Editing a minibinder against an actinomycete cupin

The target was a cupin domain-containing protein from Actinomycetes, possibly a single domain of a longer chain. Its site was a patch of β-strands bordered by loops.

Target sequence: MSPPHAGLRAEVIEGTLPAGAAIAYDEPPVPGLEQHLWLLQGRLRLTVQGDTHDLEPGDSLRFRLRGPSRFDCPGPTPARYVLTLVLP

Starting binder, a helical miniprotein of 89 residues: SLRAAFRRVLRELQRYVKENPTPEALKLYENFKILQLVALSGDRLDADRKREEMASLFRRIVSDSDGVSESTREEMEVVYREAQRRLRQ

Predicted starting complex, target first:
Amino acid sequence: MSPPHAGLRAEVIEGTLPAGAAIAYDEPPVPGLEQHLWLLQGRLRLTVQGDTHDLEPGDSLRFRLRGPSRFDCPGPTPARYVLTLVLP
Amino acid sequence: SLRAAFRRVLRELQRYVKENPTPEALKLYENFKILQLVALSGDRLDADRKREEMASLFRRIVSDSDGVSESTREEMEVVYREAQRRLRQ
Repeated sequence: MSPPHAGLRAEVIEGTLPAGAAIAYDEPPVPGLEQHLWLLQGRLRLTVQGDTHDLEPGDSLRFRLRGPSRFDCPGPTPARYVLTLVLP
Repeated sequence: SLRAAFRRVLRELQRYVKENPTPEALKLYENFKILQLVALSGDRLDADRKREEMASLFRRIVSDSDGVSESTREEMEVVYREAQRRLRQ
């Protein structure tokens, strides 16, 4: 569905967050950035807009960034995920 | 091309993350990928808004780049400045 054309509005990231590690953003990198996360391996705790979501392999979560966000990998193994980013 | 320059730096950053699997390295890679997305996006925003977003992103990138080689940091800055320069034309 999402068309990959010149002047693309979307990108995909594959990331691995080490066990016990966290990534936090005080504010969105781009206001209103849409993110669609698919967890492939491990466990991931995602905190967005004050809500905490505990994900397991196979889970996905789609959200639009408003305010602070945080990705935590509680372990014991690393969390491997795919993150699709869509400009507002 | 600007697109090729971004791709080259991102490959270096991806290798850096694989060799240094830390949250700071991952955050750096992700933010530079977002910088690429903003810089190469089409008609989403006017040039002033894109310049502002890119500047904010690059400040975050610099703050997380202490572990990256000086050569790679220089390349990131060159690509960033070229992206900004093109928006002023």

All structures and binding effects described here were computed, and none were measured. Each candidate was built from the best design so far and compared with it. Edited residues always belong to the binder.

1. The first candidate had arginine in place of Pro23, isoleucine in place of Leu37 and alanine in place of Arg49. On the target, Pro23 had rested against Ala21, Leu37 had spanned Arg9 to Glu11, Leu85 and Leu87, and Arg49 had grazed Pro31. Put simply, the modelled binder stuck far less tightly. It could not be placed reliably, and no single edit could be blamed.

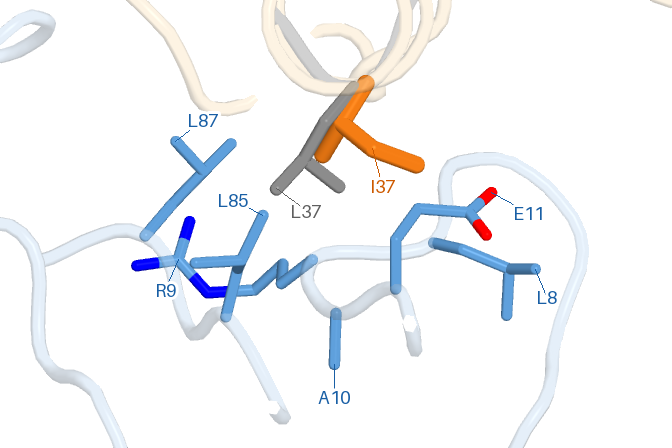
Isoleucine in place of Leu37, overlaid on the earlier pose near target Glu11, Leu85 and Leu87, with the old side chain gray, the new orange and the target blue. The close-ups each come from a single predicted structure, whose polar contacts are dashed; some don't hold up in repeat predictions, and the text doesn't count them.

2. Next came glycine in place of Gln36, aspartate in place of Val38 and glutamine in place of Leu40. Gln36 had hydrogen-bonded to target Glu11, while Val38 had brushed target Val30 and Leu87, and Leu40 target Gly7 and Leu8. The result was a much looser predicted binder, with no dependable pose. Glycine may have loosened the second helix, or aspartate may have put charge beside nonpolar groups.

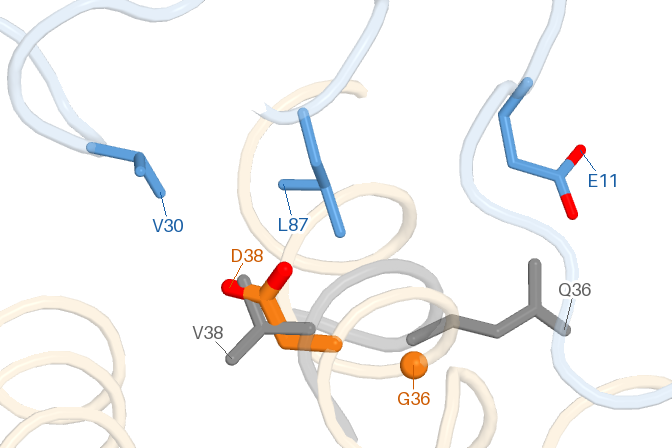
Aspartate in place of Val38 and glycine in place of Gln36, overlaid on the earlier pose near target Glu11, Val30 and Leu87.

3. This candidate had leucine in place of Asn31, which had lightly touched target Tyr25 and Pro29. Predicted affinity was essentially unchanged. Leucine settled against both, but binder Arg44 left target Arg9, perhaps offsetting any gain. The edit was not kept.

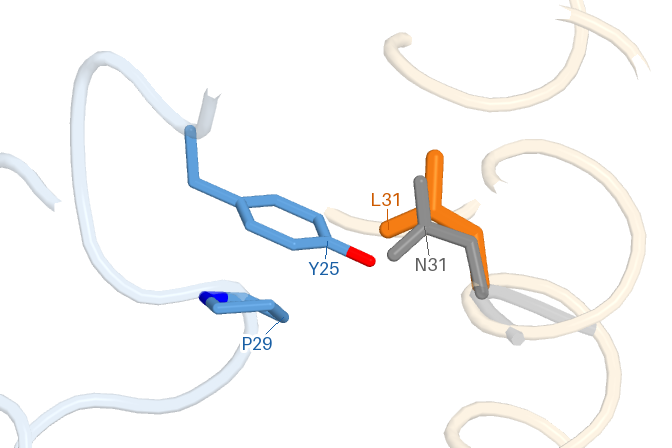
Leucine in place of Asn31, with target Tyr25 and Pro29.

4. Leucine in place of Tyr29, asparagine in place of Leu40 and tyrosine in place of Leu45 came together. Tyr29 had leaned on target Ile13, Leu40 had skimmed target Gly7 and Leu8, and Leu45, in a loop, had no steady partner. In the prediction, this binder outperformed the best design so far, and all three edits were carried forward. Tyr45 reached target Leu87, Leu29 only grazed target Ile13, and Asn40 made no lasting contact. Binder Glu30 lost its hydrogen bond to target Tyr81. The added nonpolar contact may have helped, but no edit was isolated.

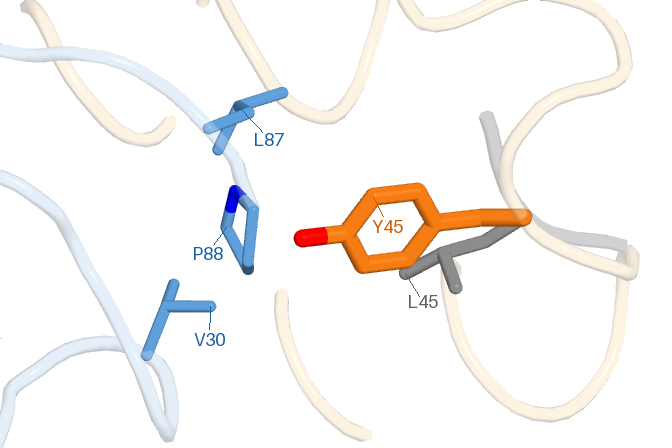
Tyrosine in place of Leu45, with target Val30, Leu87 and Pro88.

5. Here threonine in place of Ser41, a loop residue just touching target Leu87, was examined. Predicted binding was diminished. Threonine pressed against that leucine, but binder Tyr45 lost it, and binder Gln36 lost its bond to target Glu11. The extra methyl group may have crowded its neighbours.

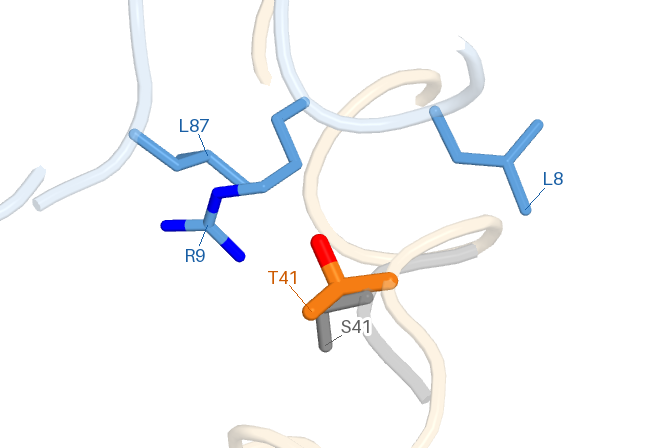
Threonine in place of Ser41, with target Leu8, Arg9 and Leu87.

6. Isoleucine in place of Leu37 returned on its own. The leucine had lain across target Arg9, Ala10, Glu11, Leu85 and Leu87. Simply put, the binder was predicted to hold far less tightly, and its position became uncertain. Isoleucine branches nearer the backbone, so shape probably mattered as well as hydrophobicity. This edit might also have sufficed to undermine the first candidate.

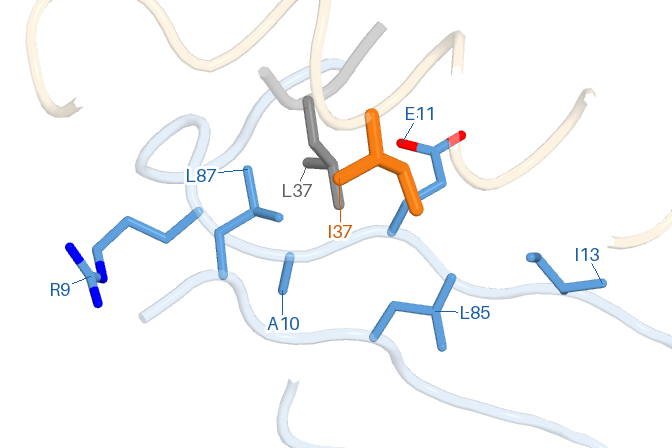
Isoleucine in place of Leu37, with target Arg9, Ala10, Glu11, Ile13, Leu85 and Leu87.

7. The next edit was tyrosine in place of Val38, which had made glancing contact with target Val30 and Leu87. It gave a looser predicted binder. The ring lay against both, but binder Gln36, Tyr45 and Leu57 lost their contacts with target Glu11, Leu87 and Pro29, respectively. Its bulk probably displaced them.

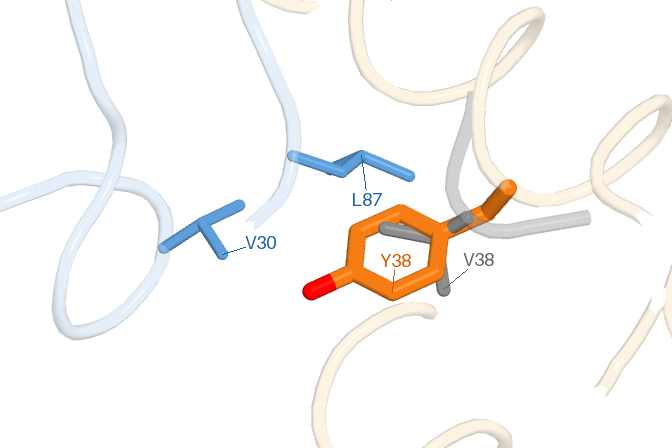
Tyrosine in place of Val38, with target Val30 and Leu87.

8. This candidate had tryptophan in place of Lys33. The lysine had lain along target Glu11 and Ile13, forming a salt bridge with Glu11 and a hydrogen bond to the Val12 backbone. Computed affinity was greatly reduced. Tryptophan still covered Glu11 and Ile13 but made neither polar link, and binder Glu30 slipped off target Ile13. A ring apparently could not substitute for the charged tip.

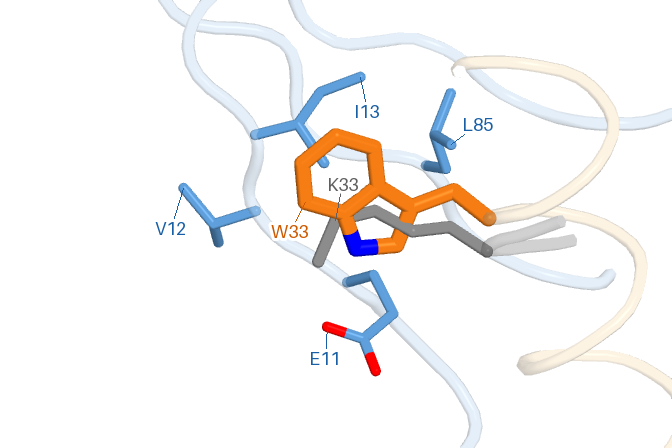
Tryptophan in place of Lys33, with target Glu11, Val12, Ile13 and Leu85.

9. Isoleucine in place of Pro23 was combined with methionine in place of Tyr45 and asparagine in place of Arg60. On the target, Pro23 had met Ala21 and Ala22, Tyr45 had met Leu87, and Arg60 had hydrogen-bonded to the Glu27 backbone. This binder badly underperformed in the prediction and found no reliable pose. Asparagine may have been too short to replace arginine's reach, but the causes could not be separated.

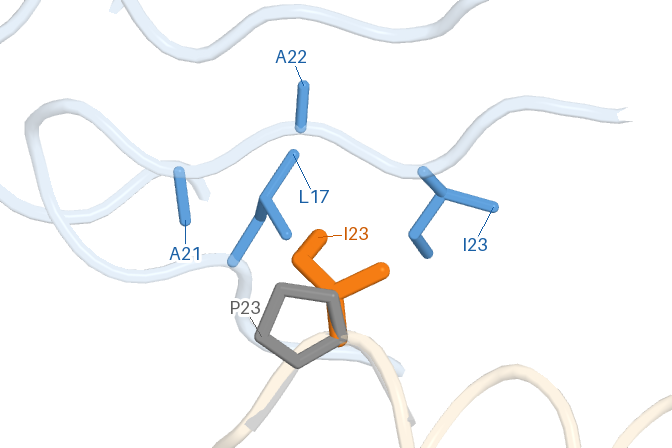
Isoleucine in place of Pro23, overlaid on the earlier pose near target Leu17, Ala21, Ala22 and Ile23.

10. Here phenylalanine in place of Leu26, arginine in place of Lys27 and lysine in place of Glu30 were examined. Leu26 had contacted target Leu17 and Ile23. Lys27 had lain on target Ile23 and Tyr25 and bonded to the Ala24 backbone, while Glu30 had touched target Ile13 and bonded to Tyr25. Predicted binding was sharply diminished. Phenylalanine shifted to target Gly15 and Thr16. Both hydrogen bonds vanished, as did binder Gln36's bond to target Glu11. Lys30 gained target Leu83, Leu85 and a bond to Gln35, which apparently did not compensate.

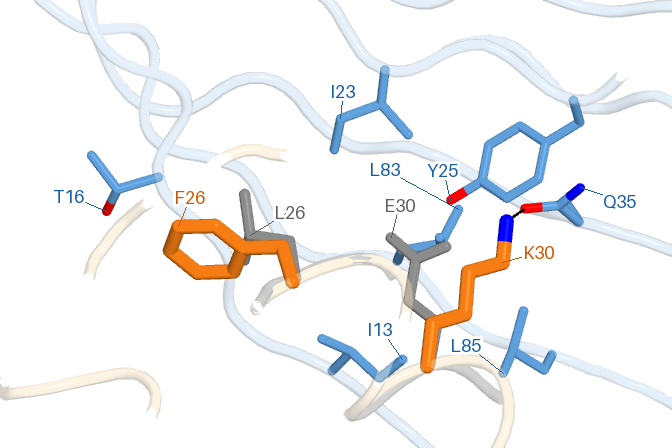
Lysine in place of Glu30 and phenylalanine in place of Leu26, with target Ile13, Thr16, Ile23, Tyr25 and Gln35.

11. This candidate had proline in place of Lys27, valine in place of Gln36 and glutamate in place of Arg44. Lys27 had held target Ile23 to Tyr25, and Gln36 had bonded to target Glu11. Arg44 had sat against the like-charged target Arg9 and bonded to the Pro88 backbone. In short, the modelled binder stuck much less tightly. Glutamate formed a salt bridge with target Arg9, but proline kept only target Ile23, and valine had no steady partner. Lost hydrogen bonds, or proline distorting the helix, may have outweighed the new charge pair.

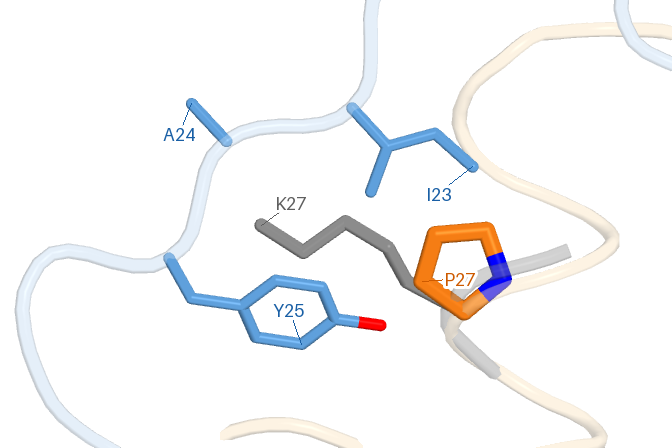
Proline in place of Lys27, with target Ile23, Ala24 and Tyr25.

12. Alanine in place of Pro23, which had rested on target Ala21 and Ala22, was evaluated next. It produced a tighter predicted binder and was kept. Alanine only skimmed target Leu17, Pro18 and Ala21 to Ile23, while binder Glu30 gained contact with target Tyr25 and Leu85 and a bond to Gln35. A small residue may have let the helix settle closer.

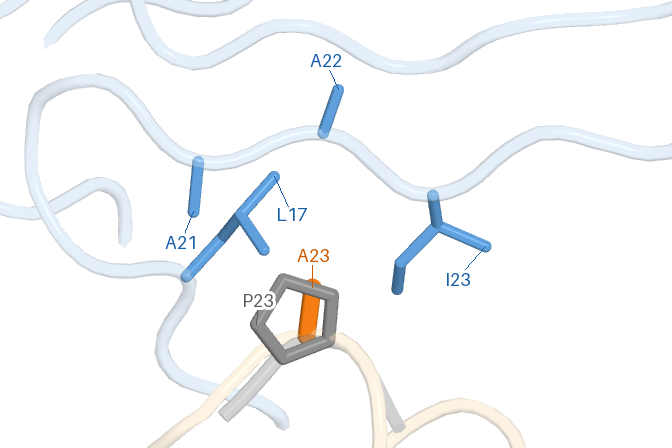
Alanine in place of Pro23, with target Leu17, Ala21, Ala22 and Ile23.

13. This candidate combined aspartate in place of Gln36, phenylalanine in place of Tyr45 and phenylalanine in place of Leu57. On the target, Gln36 had touched Leu8 and bonded to Glu11, Tyr45 had met Leu87, and Leu57 had met Pro29. Predicted affinity fell steeply, leaving no trustworthy pose. Repulsion between aspartate and target Glu11 was plausible, though not tested alone.

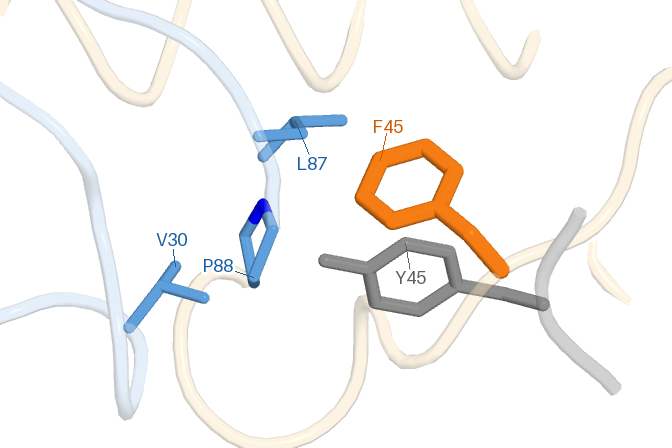
Phenylalanine in place of Tyr45, overlaid on the earlier pose near target Val30, Leu87 and Pro88.

14. Then came tyrosine in place of Gln36, the partner of target Leu8 and Glu11. The binder bearing it outperformed the best design so far in the prediction, and the edit was kept. The ring lay against both residues, without the hydrogen bond. Binder Arg3 and Asn40 also reached target Leu8, and binder Arg60 bonded to the target's Pro28 backbone, although Tyr45 left target Leu87. Broader cover of Leu8 probably repaid the losses.

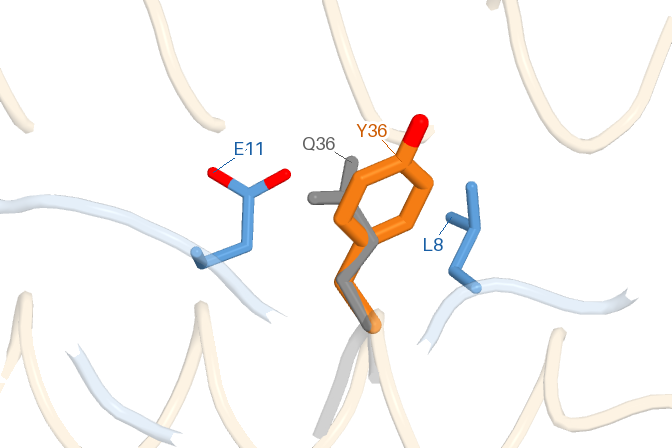
Tyrosine in place of Gln36, with target Leu8 and Glu11.

15. Here isoleucine in place of Glu30, which had touched target Ile13 and hydrogen-bonded to Tyr25, was examined. Computed binding was greatly diminished. Isoleucine kept the Ile13 contact but could not make the bond. Binder Leu26 gained target Tyr81, while binder Arg44 lost target Arg9 and Pro88. Together with the lysine candidate, this suggested that the target's Tyr25 hydroxyl needed an acceptor.

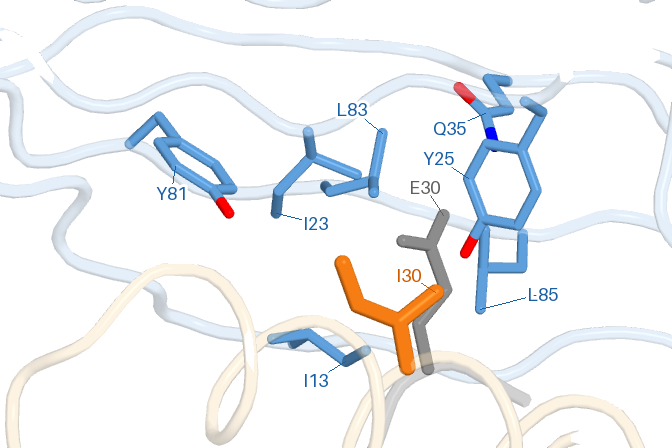
Isoleucine in place of Glu30, with target Ile13, Tyr25, Gln35 and Tyr81.

16. This candidate had lysine in place of Arg73, a fourth-helix residue with no steady target contact. Put simply, the binder was predicted to stick about as before, and the edit was not kept. Lysine also stayed clear of the target, which probably explained the result, although binder Ile34 gained target Val30.

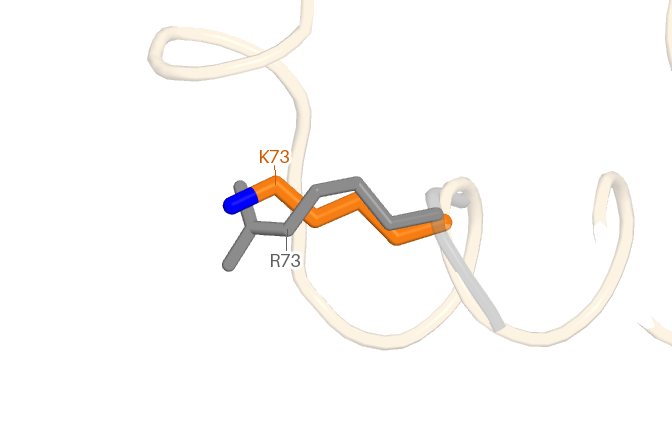
Lysine in place of Arg73, with no target residue close enough to be drawn.

The best design overall was candidate 14, carrying Ala23, Leu29, Tyr36, Asn40 and Tyr45. It was predicted to bind far better than the starting design, with a confidently modelled interface.

Final binder sequence: SLRAAFRRVLRELQRYVKENPTAEALKLLENFKILYLVANSGDRYDADRKREEMASLFRRIVSDSDGVSESTREEMEVVYREAQRRLRQ

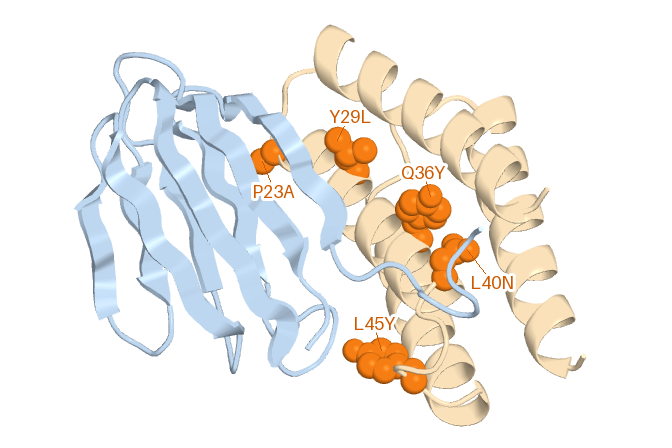
The whole final complex, with the target pale blue, the binder pale orange and side chains that differ from the start as orange spheres.

The predictions favored a binder whose second helix carried most of the interface. Its clearest needs were leucine at 37 across target Leu8 to Glu11 and Leu87, lysine at 33 paired with target Glu11, and glutamate at 30 bonded to target Tyr25. Small alanine suited position 23, and aromatic tyrosine at 36 suited target Leu8 and Glu11. Binder Leu26, Ile34 and Leu57 supplied nonpolar contact, while Lys27, Arg44 and Arg60 bonded to the target's backbone, though none of these was edited alone.

The predictions disfavored isoleucine at 37, trading the charged residues at 30 or 33 for nonpolar ones, and added bulk at 38 or 41, where gaining a contact came with losing others.